The starting design is an antibody Fv set against a STAS/SEC14 domain-containing protein from Streptomycetaceae, with residues numbered sequentially along each chain.

Target: MTTELDRDDFGRITHDPATGRLELEWFESTANMTDQDFRRSLDRLAELAEEHRPRHVVIDVTLFGFAPGPDTAHWREETIIPRYNDAGIEKFGFVMPPGSPPSGEPVPEPGADFPTGWFASRAALEAWLKQP

Starting design: VH: QVQLVQSGAEVKKPGASVKVSCKASGYDITKHAMNWVRQAPGQGLEWMGNIKFYNGDTNYNEKFKNRVTMTRDTSTSTVYMELSSLRSEDTAVYYCAREVRLYLDYWGQGTLVTVSS VL: DIVMTQSPDSLAVSLGERATINCKSSQSLYFKEFNQDLLTWYQQKPGQPPKLLIYWASTRHSGVPDRFSGSGSGTDFTLTISSLQAEDVAVYYCQNGLDGTRTFGGGTKVEIK

A model of the two together, with the target as the first chain:
């Protein structure tokens, strides 16, 4: 049973303990987001990953309209990725906008203990998450 | 269908200001930023800044920051770009363009602003 | 700010031949959230506003003919017109979509030889 754990103007975070999935769904309002808003949302997702220790983290970017600056991208790699490692995340997936080109095979990001994948459909994401 | 209709050509003297309008229709304007791009005669495209229609937040190219003001009128679905302290080198066609997923998919017809003594 | 450099400044190509335009950015344009490079190509025909041609480095906008293709990643990008048509006479601009600066390349004018 999926439960909403958090919501703000920019997104919601849901948890399904049966599958061990934590999911951030971004809203269209992210077109109005700042770097500070983005950092706050990712801090919150990491906090919930530390608390609930899901196997999988998913971010739905189908409506995402913000591009973080280089300092914020660097911050994510240095501070957020290690928190996912410590929380024991096994797989990290993005659901991309409809019509996105195919991505390659999931691979670990720099510093990550887990692979990251980008999927043009939820069906493809679900198939990957079921793999051992 | 998306339409961006801009105000007509302007002739101005140095030191004056100009305010160009861009009326949007055919989409949910609150979900997109509007960008302003200018093109001097025979020159390339120059990004001036954008405005988020939803809340009026702006992001300006540093070159224009002290002379440009972008505003919107939610009741008429219109954005405005005002450029002050005009110089002859501000003579250009000024375009509005809608942003979606970090690219500009629809452009207005352009507004020629001529600055001459 | 990210600087966008296009080459060549102008290009003369015979009808039916391949035209190749290069664009280089001063920083990587990779955007993790989409796993895409935020590089956009615009076409501007004489007397007209620019039109979107290709976004995310290689994705053609709706209605753009198959002879147009975009390629490249990171900092080096290419627009290719596989068989130049008369209606392709235009100036082509690349644009950075990362971090909100929206900078353009200097443009490449394509003419019929």
């Amino acid at each position: 049973m999926t439960t909403e754990l958090d919501r703000d103007d920019f997104g919601r975070i849901t948890h399904d303990p049966a599958t061990g999935r934590l999911e951030l769904e971004w809203f269209e309002s992210t077109a109005n987001m700042t770097d500070q808003d983005f950092r706050r949302s990712l801090d919150r997702l990491a906090e919930l990953a530390e608390e609930h220790r899901p196997r999988h983290v998913v971010i739905d970017v189908t409506l995402f309209g913000f591009a973080p600056g280089p300092d914020t991208a660097h911050w994510r790699e240095e501070t957020i990725i290690p928190r996912y490692n410590d929380a024991g995340i096994e797989k990290f997936g993005f659901v991309m906008p409809p019509g996105s080109p195919p991505s390659g095979e999931p691979v670990p990001e720099p510093g990550a203990d887990f692979p990251t994948g980008w999927f043009a459909s939820r069906a493809a994401l679900e198939a990957w998450l079921k793999q051992p | 269908q998306v339409q961006l209709v801009q105000s007509g050509a302007e002739v101005k003297k140095p030191g004056a200001s100009v305010k160009v309008s861009c009326k949007a229709s055919g989409y949910d304007i609150t979900k997109h930023a509007m960008n302003w791009v200018r093109q001097a005669p025979g020159q390339g495209l120059e990004w001036m800044g954008n405005i988020k229609f939803y809340n009026g937040d702006t992001n300006y190219n540093e070159k224009f920051k002290n002379r440009v003001t972008m505003t919107r009128d939610t009741s008429t679905s219109t954005v405005y770009m005002e450029l002050s302290s005009l110089r002859s080198e501000d003579t250009a066609v000024y375009y509005c363009a809608r942003e979606v997923r970090l690219y500009l998919d629809y452009w207005g017809q352009g507004t020629l602003v001529t600055v001459s003594s | 700010d990210i600087v966008m450099t296009q080459s060549p400044d102008s290009l003369a190509v015979s009808l039916g031949e391949r035209a190749t335009i290069n664009c280089k950015s001063s920083q990587s344009l990779y955007f993790k959230e989409f796993n895409q490079d935020l590089l956009t190509w615009y076409q501007q025909k004489p007397g007209q506003p620019p039109k979107l041609l290709i976004y995310w480095a290689s994705t053609r906008h709706s209605g753009v003919p198959d002879r147009f293709s975009g390629s490249g990643s990171g900092t080096d990008f290419t627009l290719t017109i596989s068989s130049l048509q008369a209606e392709d006479v235009a100036v082509y601009y690349c644009q950075n979509g990362l971090d909100g600066t929206r900078t353009f390349g200097g443009g490449t004018k394509v003419e019929i030889k």

Light-chain CDR-L1 makes most of the contacts, lying across target loop residues V61, F64, A67 and P97 and reaching W118 on a strand. The heavy chain touches target E28, A31 and P97. All structures here are computed, and each mutation's effect is read from a predicted interface rather than measured.

## Mutant 1: light-chain F34K

F34, in CDR-L1, rests against target V61 and P97. With lysine there, predicted binding is much weaker. No reliable pose emerges, so new contacts can't be read, but a charge is probably a poor match for this nonpolar patch.

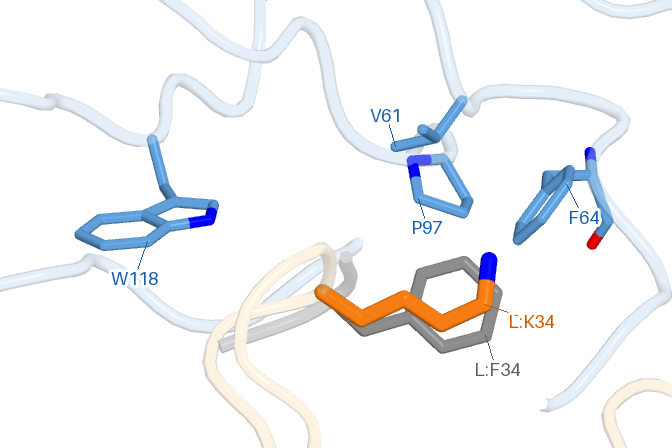
Light-chain F34K laid onto the earlier pose near target V61, F64, P97 and W118, with the old side chain gray, the new one orange and the target blue. In every panel, a dashed line is a polar contact in that particular model; a bond that most other predictions lack is treated as absent in the text.

## Mutant 2: heavy-chain R101Q + light-chain K32F

R101, in CDR-H3, touches target P97. K32, in CDR-L1, forms a salt bridge with target E109 but also sits near the like-charged R76, while its backbone hydrogen-bonds to W118.

The pair gives stronger predicted binding and becomes the working design. Q101 keeps P97 and adds a hydrogen bond to the target's T62 backbone. F32 packs against target F38 and R76 and retains the backbone bond, though both the E109 salt bridge and one from light-chain E33 to R76 disappear. Relieved repulsion and the new hydrogen bond could each help; neither mutation is tested alone.

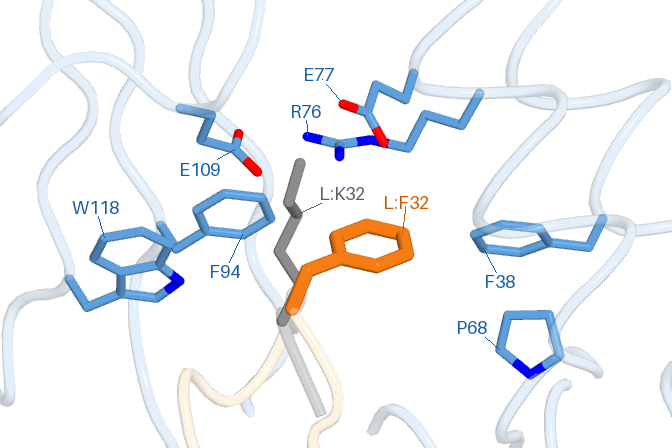
Light-chain K32F with target F38, R76, F94, E109 and W118.

## Mutant 3: light-chain Q36L

Q36, in CDR-L1, only grazes target P101. Leucine strengthens predicted binding and is carried forward. It packs against P101, plausibly because a hydrocarbon side chain suits the proline ring better than an amide does.

Other contacts shift too. Heavy-chain Q101 gains a hydrogen bond to the target's F64 backbone, light-chain F32 trades target F38 for F94 and E109, and heavy-chain K31 loses its salt bridge to target E28.

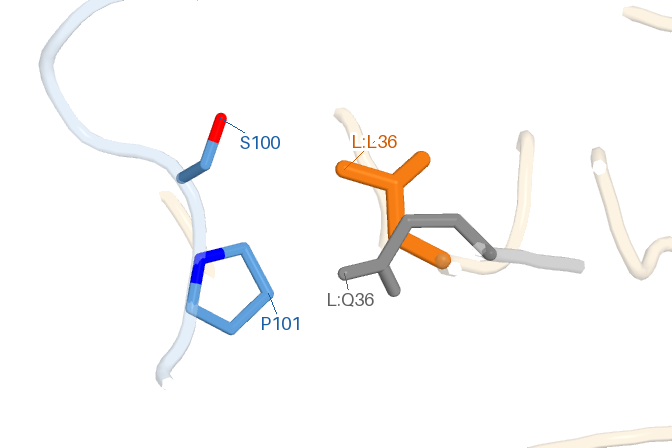
Light-chain Q36L beside target S100 and P101.

## Mutant 4: heavy-chain Y54V

Y54, in CDR-H2, hydrogen-bonds to target D9 and leans on N32. Predicted binding is stronger with valine, which joins the working design. V54 keeps the N32 contact and gives up the hydrogen bond. A compact side chain may sit more easily against this helical residue, though the contacts alone don't explain the gain.

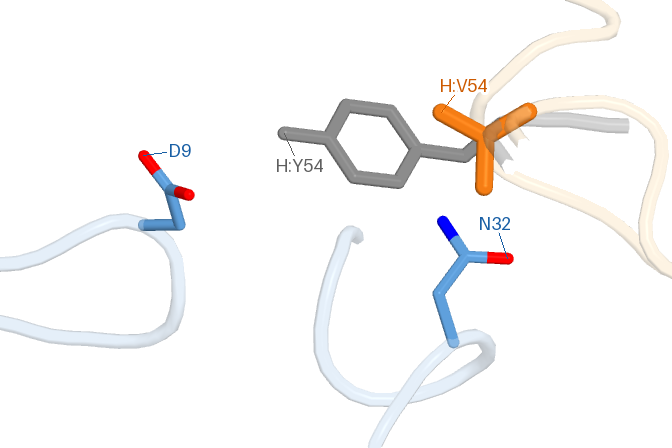
Heavy-chain Y54V with target D9 and N32.

## Mutant 5: light-chain L38S

L38, in CDR-L1, has no consistent contact with the target. Swapping it for serine makes predicted binding much weaker. Serine makes no steady contact either, but heavy-chain L102 loses target G65 and F66, and light-chain F34 loses target F64. This suggests that L38 supports the loops that do the binding.

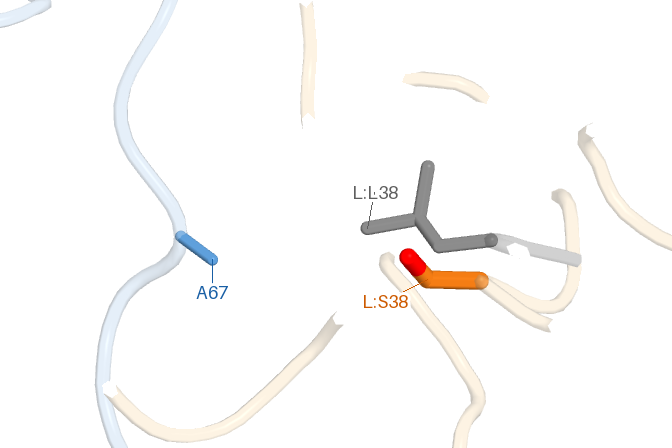
Light-chain L38S near target A67.

## Mutant 6: heavy-chain K31L + light-chain F34L

K31, in CDR-H1, lies against target E28 and S29, while F34 now covers target V61, F64 and P97. Predicted binding is essentially unchanged, and the working design stays as it is.

L31 keeps both of the lysine's contacts, and L34 holds V61 and P97 but no longer reaches F64. From this mutant alone, we can't tell two neutral mutations from two that cancel.

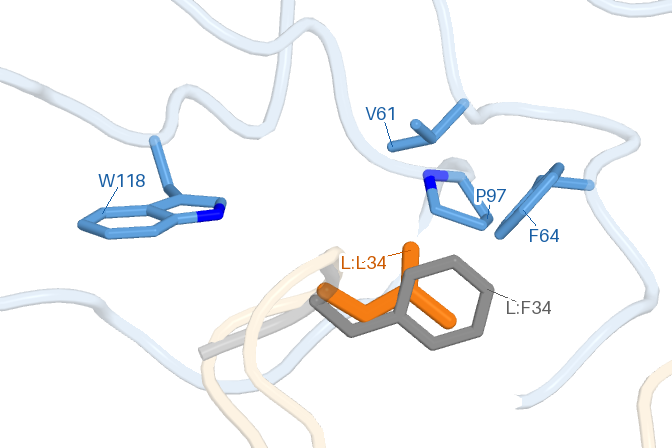
Light-chain F34L with target V61, F64, P97 and W118.

## Mutant 7: light-chain L38F

Here L38, which has no steady target partner, becomes a larger aromatic. The result is much weaker predicted binding. The ring finds no partner of its own, and heavy-chain T30, K52 and V54 lose contacts with target N32 and M33. The extra bulk may shift how the whole Fv sits.

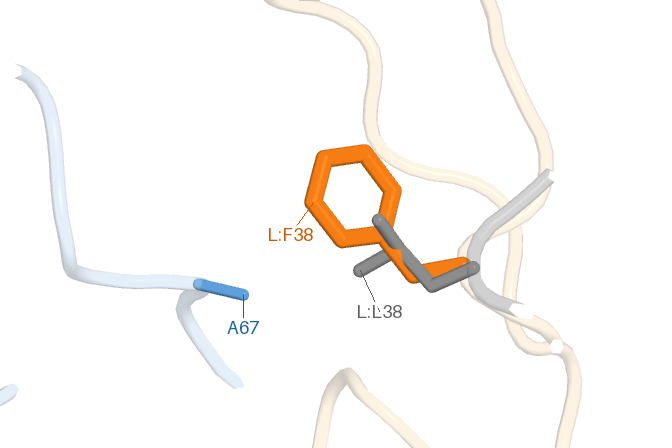
Light-chain L38F near target A67.

## Mutant 8: light-chain N35I

N35, in CDR-L1, hydrogen-bonds to target S103 and packs against W118. Isoleucine leaves predicted binding far weaker, with no trustworthy pose to inspect. It cannot make the side-chain hydrogen bond, and its branched shape may also strain the loop.

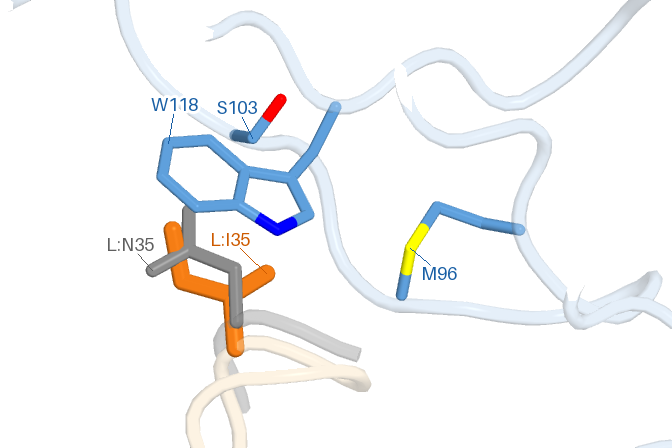
Light-chain N35I with target M96, S103 and W118.

## Mutant 9: light-chain F32I

F32 sits among target R76, F94, E109 and W118, with a backbone hydrogen bond to W118. Predicted binding weakens with isoleucine. I32 keeps E109 and W118, including the hydrogen bond, but loses R76 and F94, and light-chain E33 loses its own backbone bond to W118. The site seems to need the reach and flat face of a ring as well as hydrophobicity.

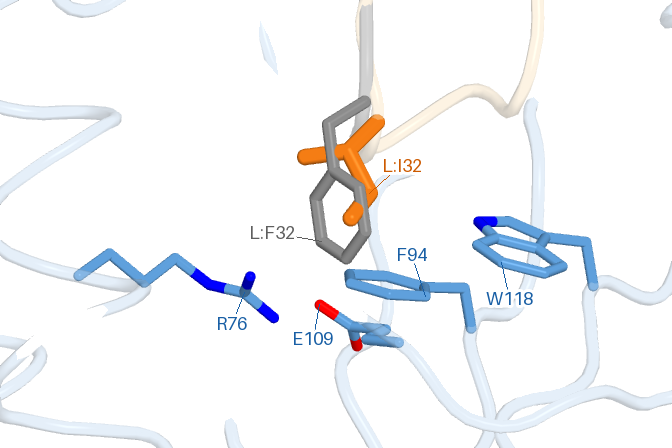
Light-chain F32I among target R76, F94, E109 and W118.

## Mutant 10: light-chain F31S

F31, in CDR-L1, packs against target F64 and A67. The serine mutant is predicted to bind more weakly. S31 makes no lasting contact, and heavy-chain contacts with target N32 and M33 are lost too. A small polar side chain presumably cannot cover this nonpolar stretch of loop.

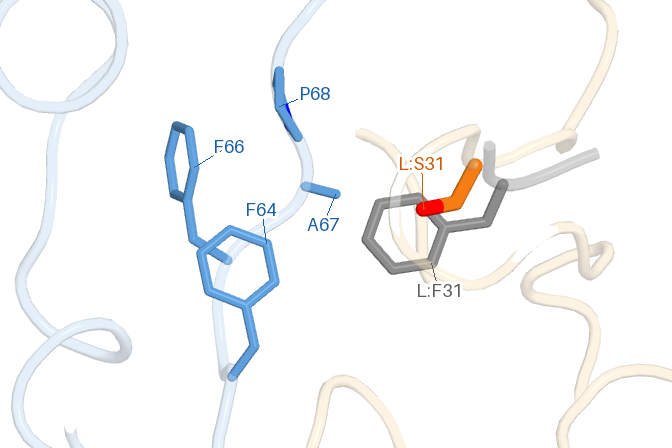
Light-chain F31S with target F64, F66, A67 and P68.

## Mutant 11: light-chain L38W

Tryptophan now replaces L38, which lacks a steady target contact. Predicted binding comes out much weaker. W38 gains no stable contact, heavy-chain Q101 loses both hydrogen bonds to the target backbone, and heavy-chain L102 loses target G65. With smaller and larger replacements all costly, leucine looks like a closely fitted support, perhaps for CDR-H3 as well as its own loop.

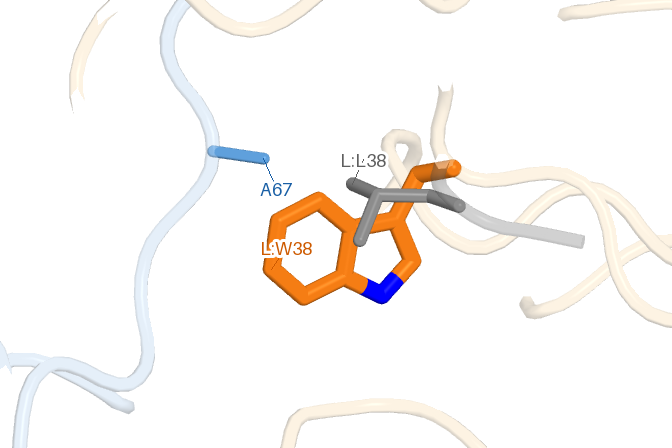
Light-chain L38W near target A67.

## Mutant 12: light-chain G97P

G97, in CDR-L3, makes no consistent target contact. With proline, predicted binding is far weaker. The proline makes none either, so contacts offer no explanation. Its rigid ring may forbid a backbone shape that glycine allows.

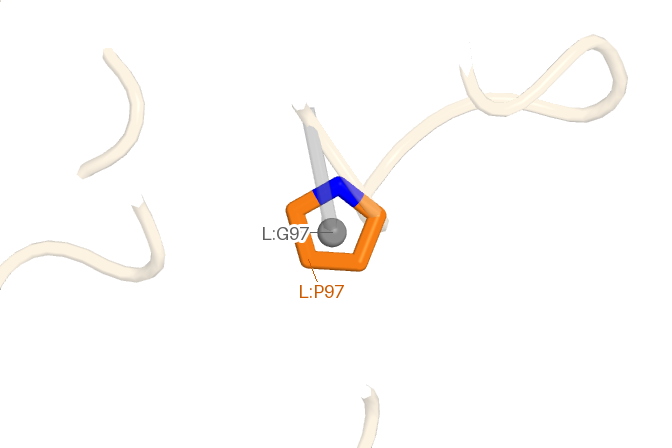
Light-chain G97P, with no target residue close enough to draw.

## Mutant 13: heavy-chain K31L

K31 touches target E28 and S29 and has lacked its salt bridge since mutant 3. On its own, leucine gives stronger predicted binding and enters the working design. The contacts are the same, so the reason is uncertain, but leucine may pack there without the cost of partly burying an unpaired charge.

This also suggests that light-chain F34L cancelled the gain in mutant 6, possibly by losing target F64.

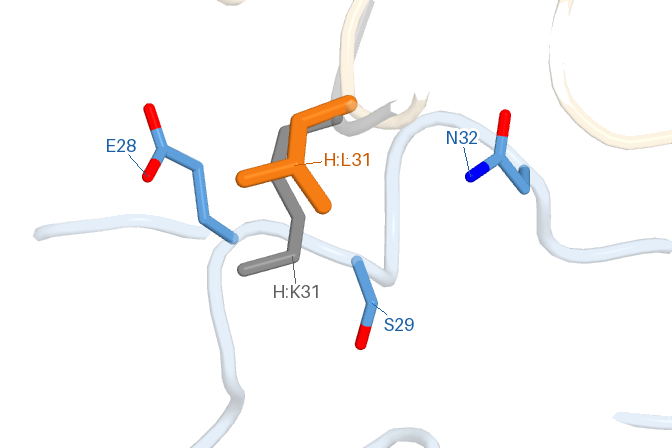
Heavy-chain K31L with target E28, S29 and N32.

## Mutant 14: light-chain F31P

F31 still lies against target F64 and A67. Putting proline here yields much weaker predicted binding. Like serine, it makes no steady contact. In addition, light-chain F32 loses its backbone bond to target W118 and light-chain E33 loses target F64, so proline probably distorts the loop as well as removing the aromatic contact.

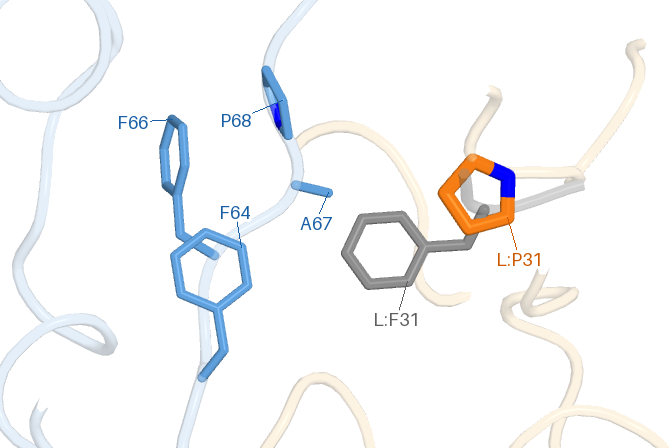
Light-chain F31P with target F64, F66, A67 and P68.

## What this target wants

The best design is mutant 13, which carries heavy-chain K31L + Y54V + R101Q and light-chain K32F + Q36L. Its modelled interface is confident, and its predicted binding is much stronger than at the start.

Final design: VH: QVQLVQSGAEVKKPGASVKVSCKASGYDITLHAMNWVRQAPGQGLEWMGNIKFVNGDTNYNEKFKNRVTMTRDTSTSTVYMELSSLRSEDTAVYYCAREVQLYLDYWGQGTLVTVSS VL: DIVMTQSPDSLAVSLGERATINCKSSQSLYFFEFNLDLLTWYQQKPGQPPKLLIYWASTRHSGVPDRFSGSGSGTDFTLTISSLQAEDVAVYYCQNGLDGTRTFGGGTKVEIK

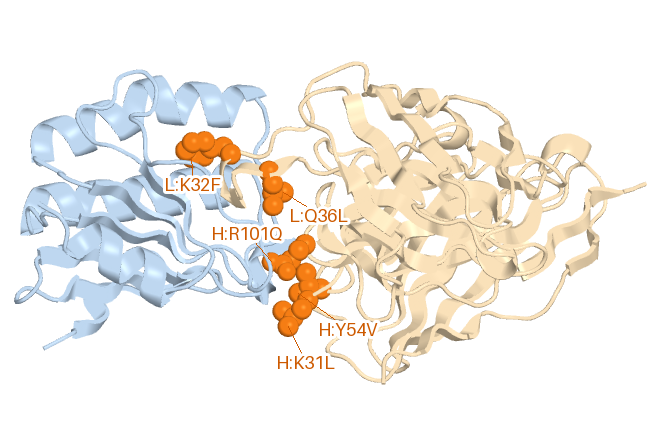
The final complex, with the target pale blue, the binder pale orange and the side chains that differ from the start as orange spheres.

The predictions favor an aromatic CDR-L1: light-chain F31 on target F64 and A67, F32 among R76, F94, E109 and W118, and F34 over V61, F64 and P97. Light-chain N35 supplies a hydrogen bond to target S103, while the backbones of F32 and E33 bond to W118. Leucine is preferred to glutamine at light-chain 36, although its contact with target P101 is not evident in the final model.

On the heavy chain, they favor modest nonpolar side chains at 31 and 54, against the target's helical E28, S29 and N32. Heavy-chain Q101 bonds to the backbone of target T62 and F64, though its own contribution is never isolated, and heavy-chain L102 covers target G65 to A67.

The predictions argue against a charge at light-chain 34, smaller side chains in place of the three phenylalanines, isoleucine at light-chain 35, and proline at light-chain 31 or 97. They also favor keeping light-chain L38 and G97: neither holds the target directly, yet every replacement tried makes predicted binding much weaker.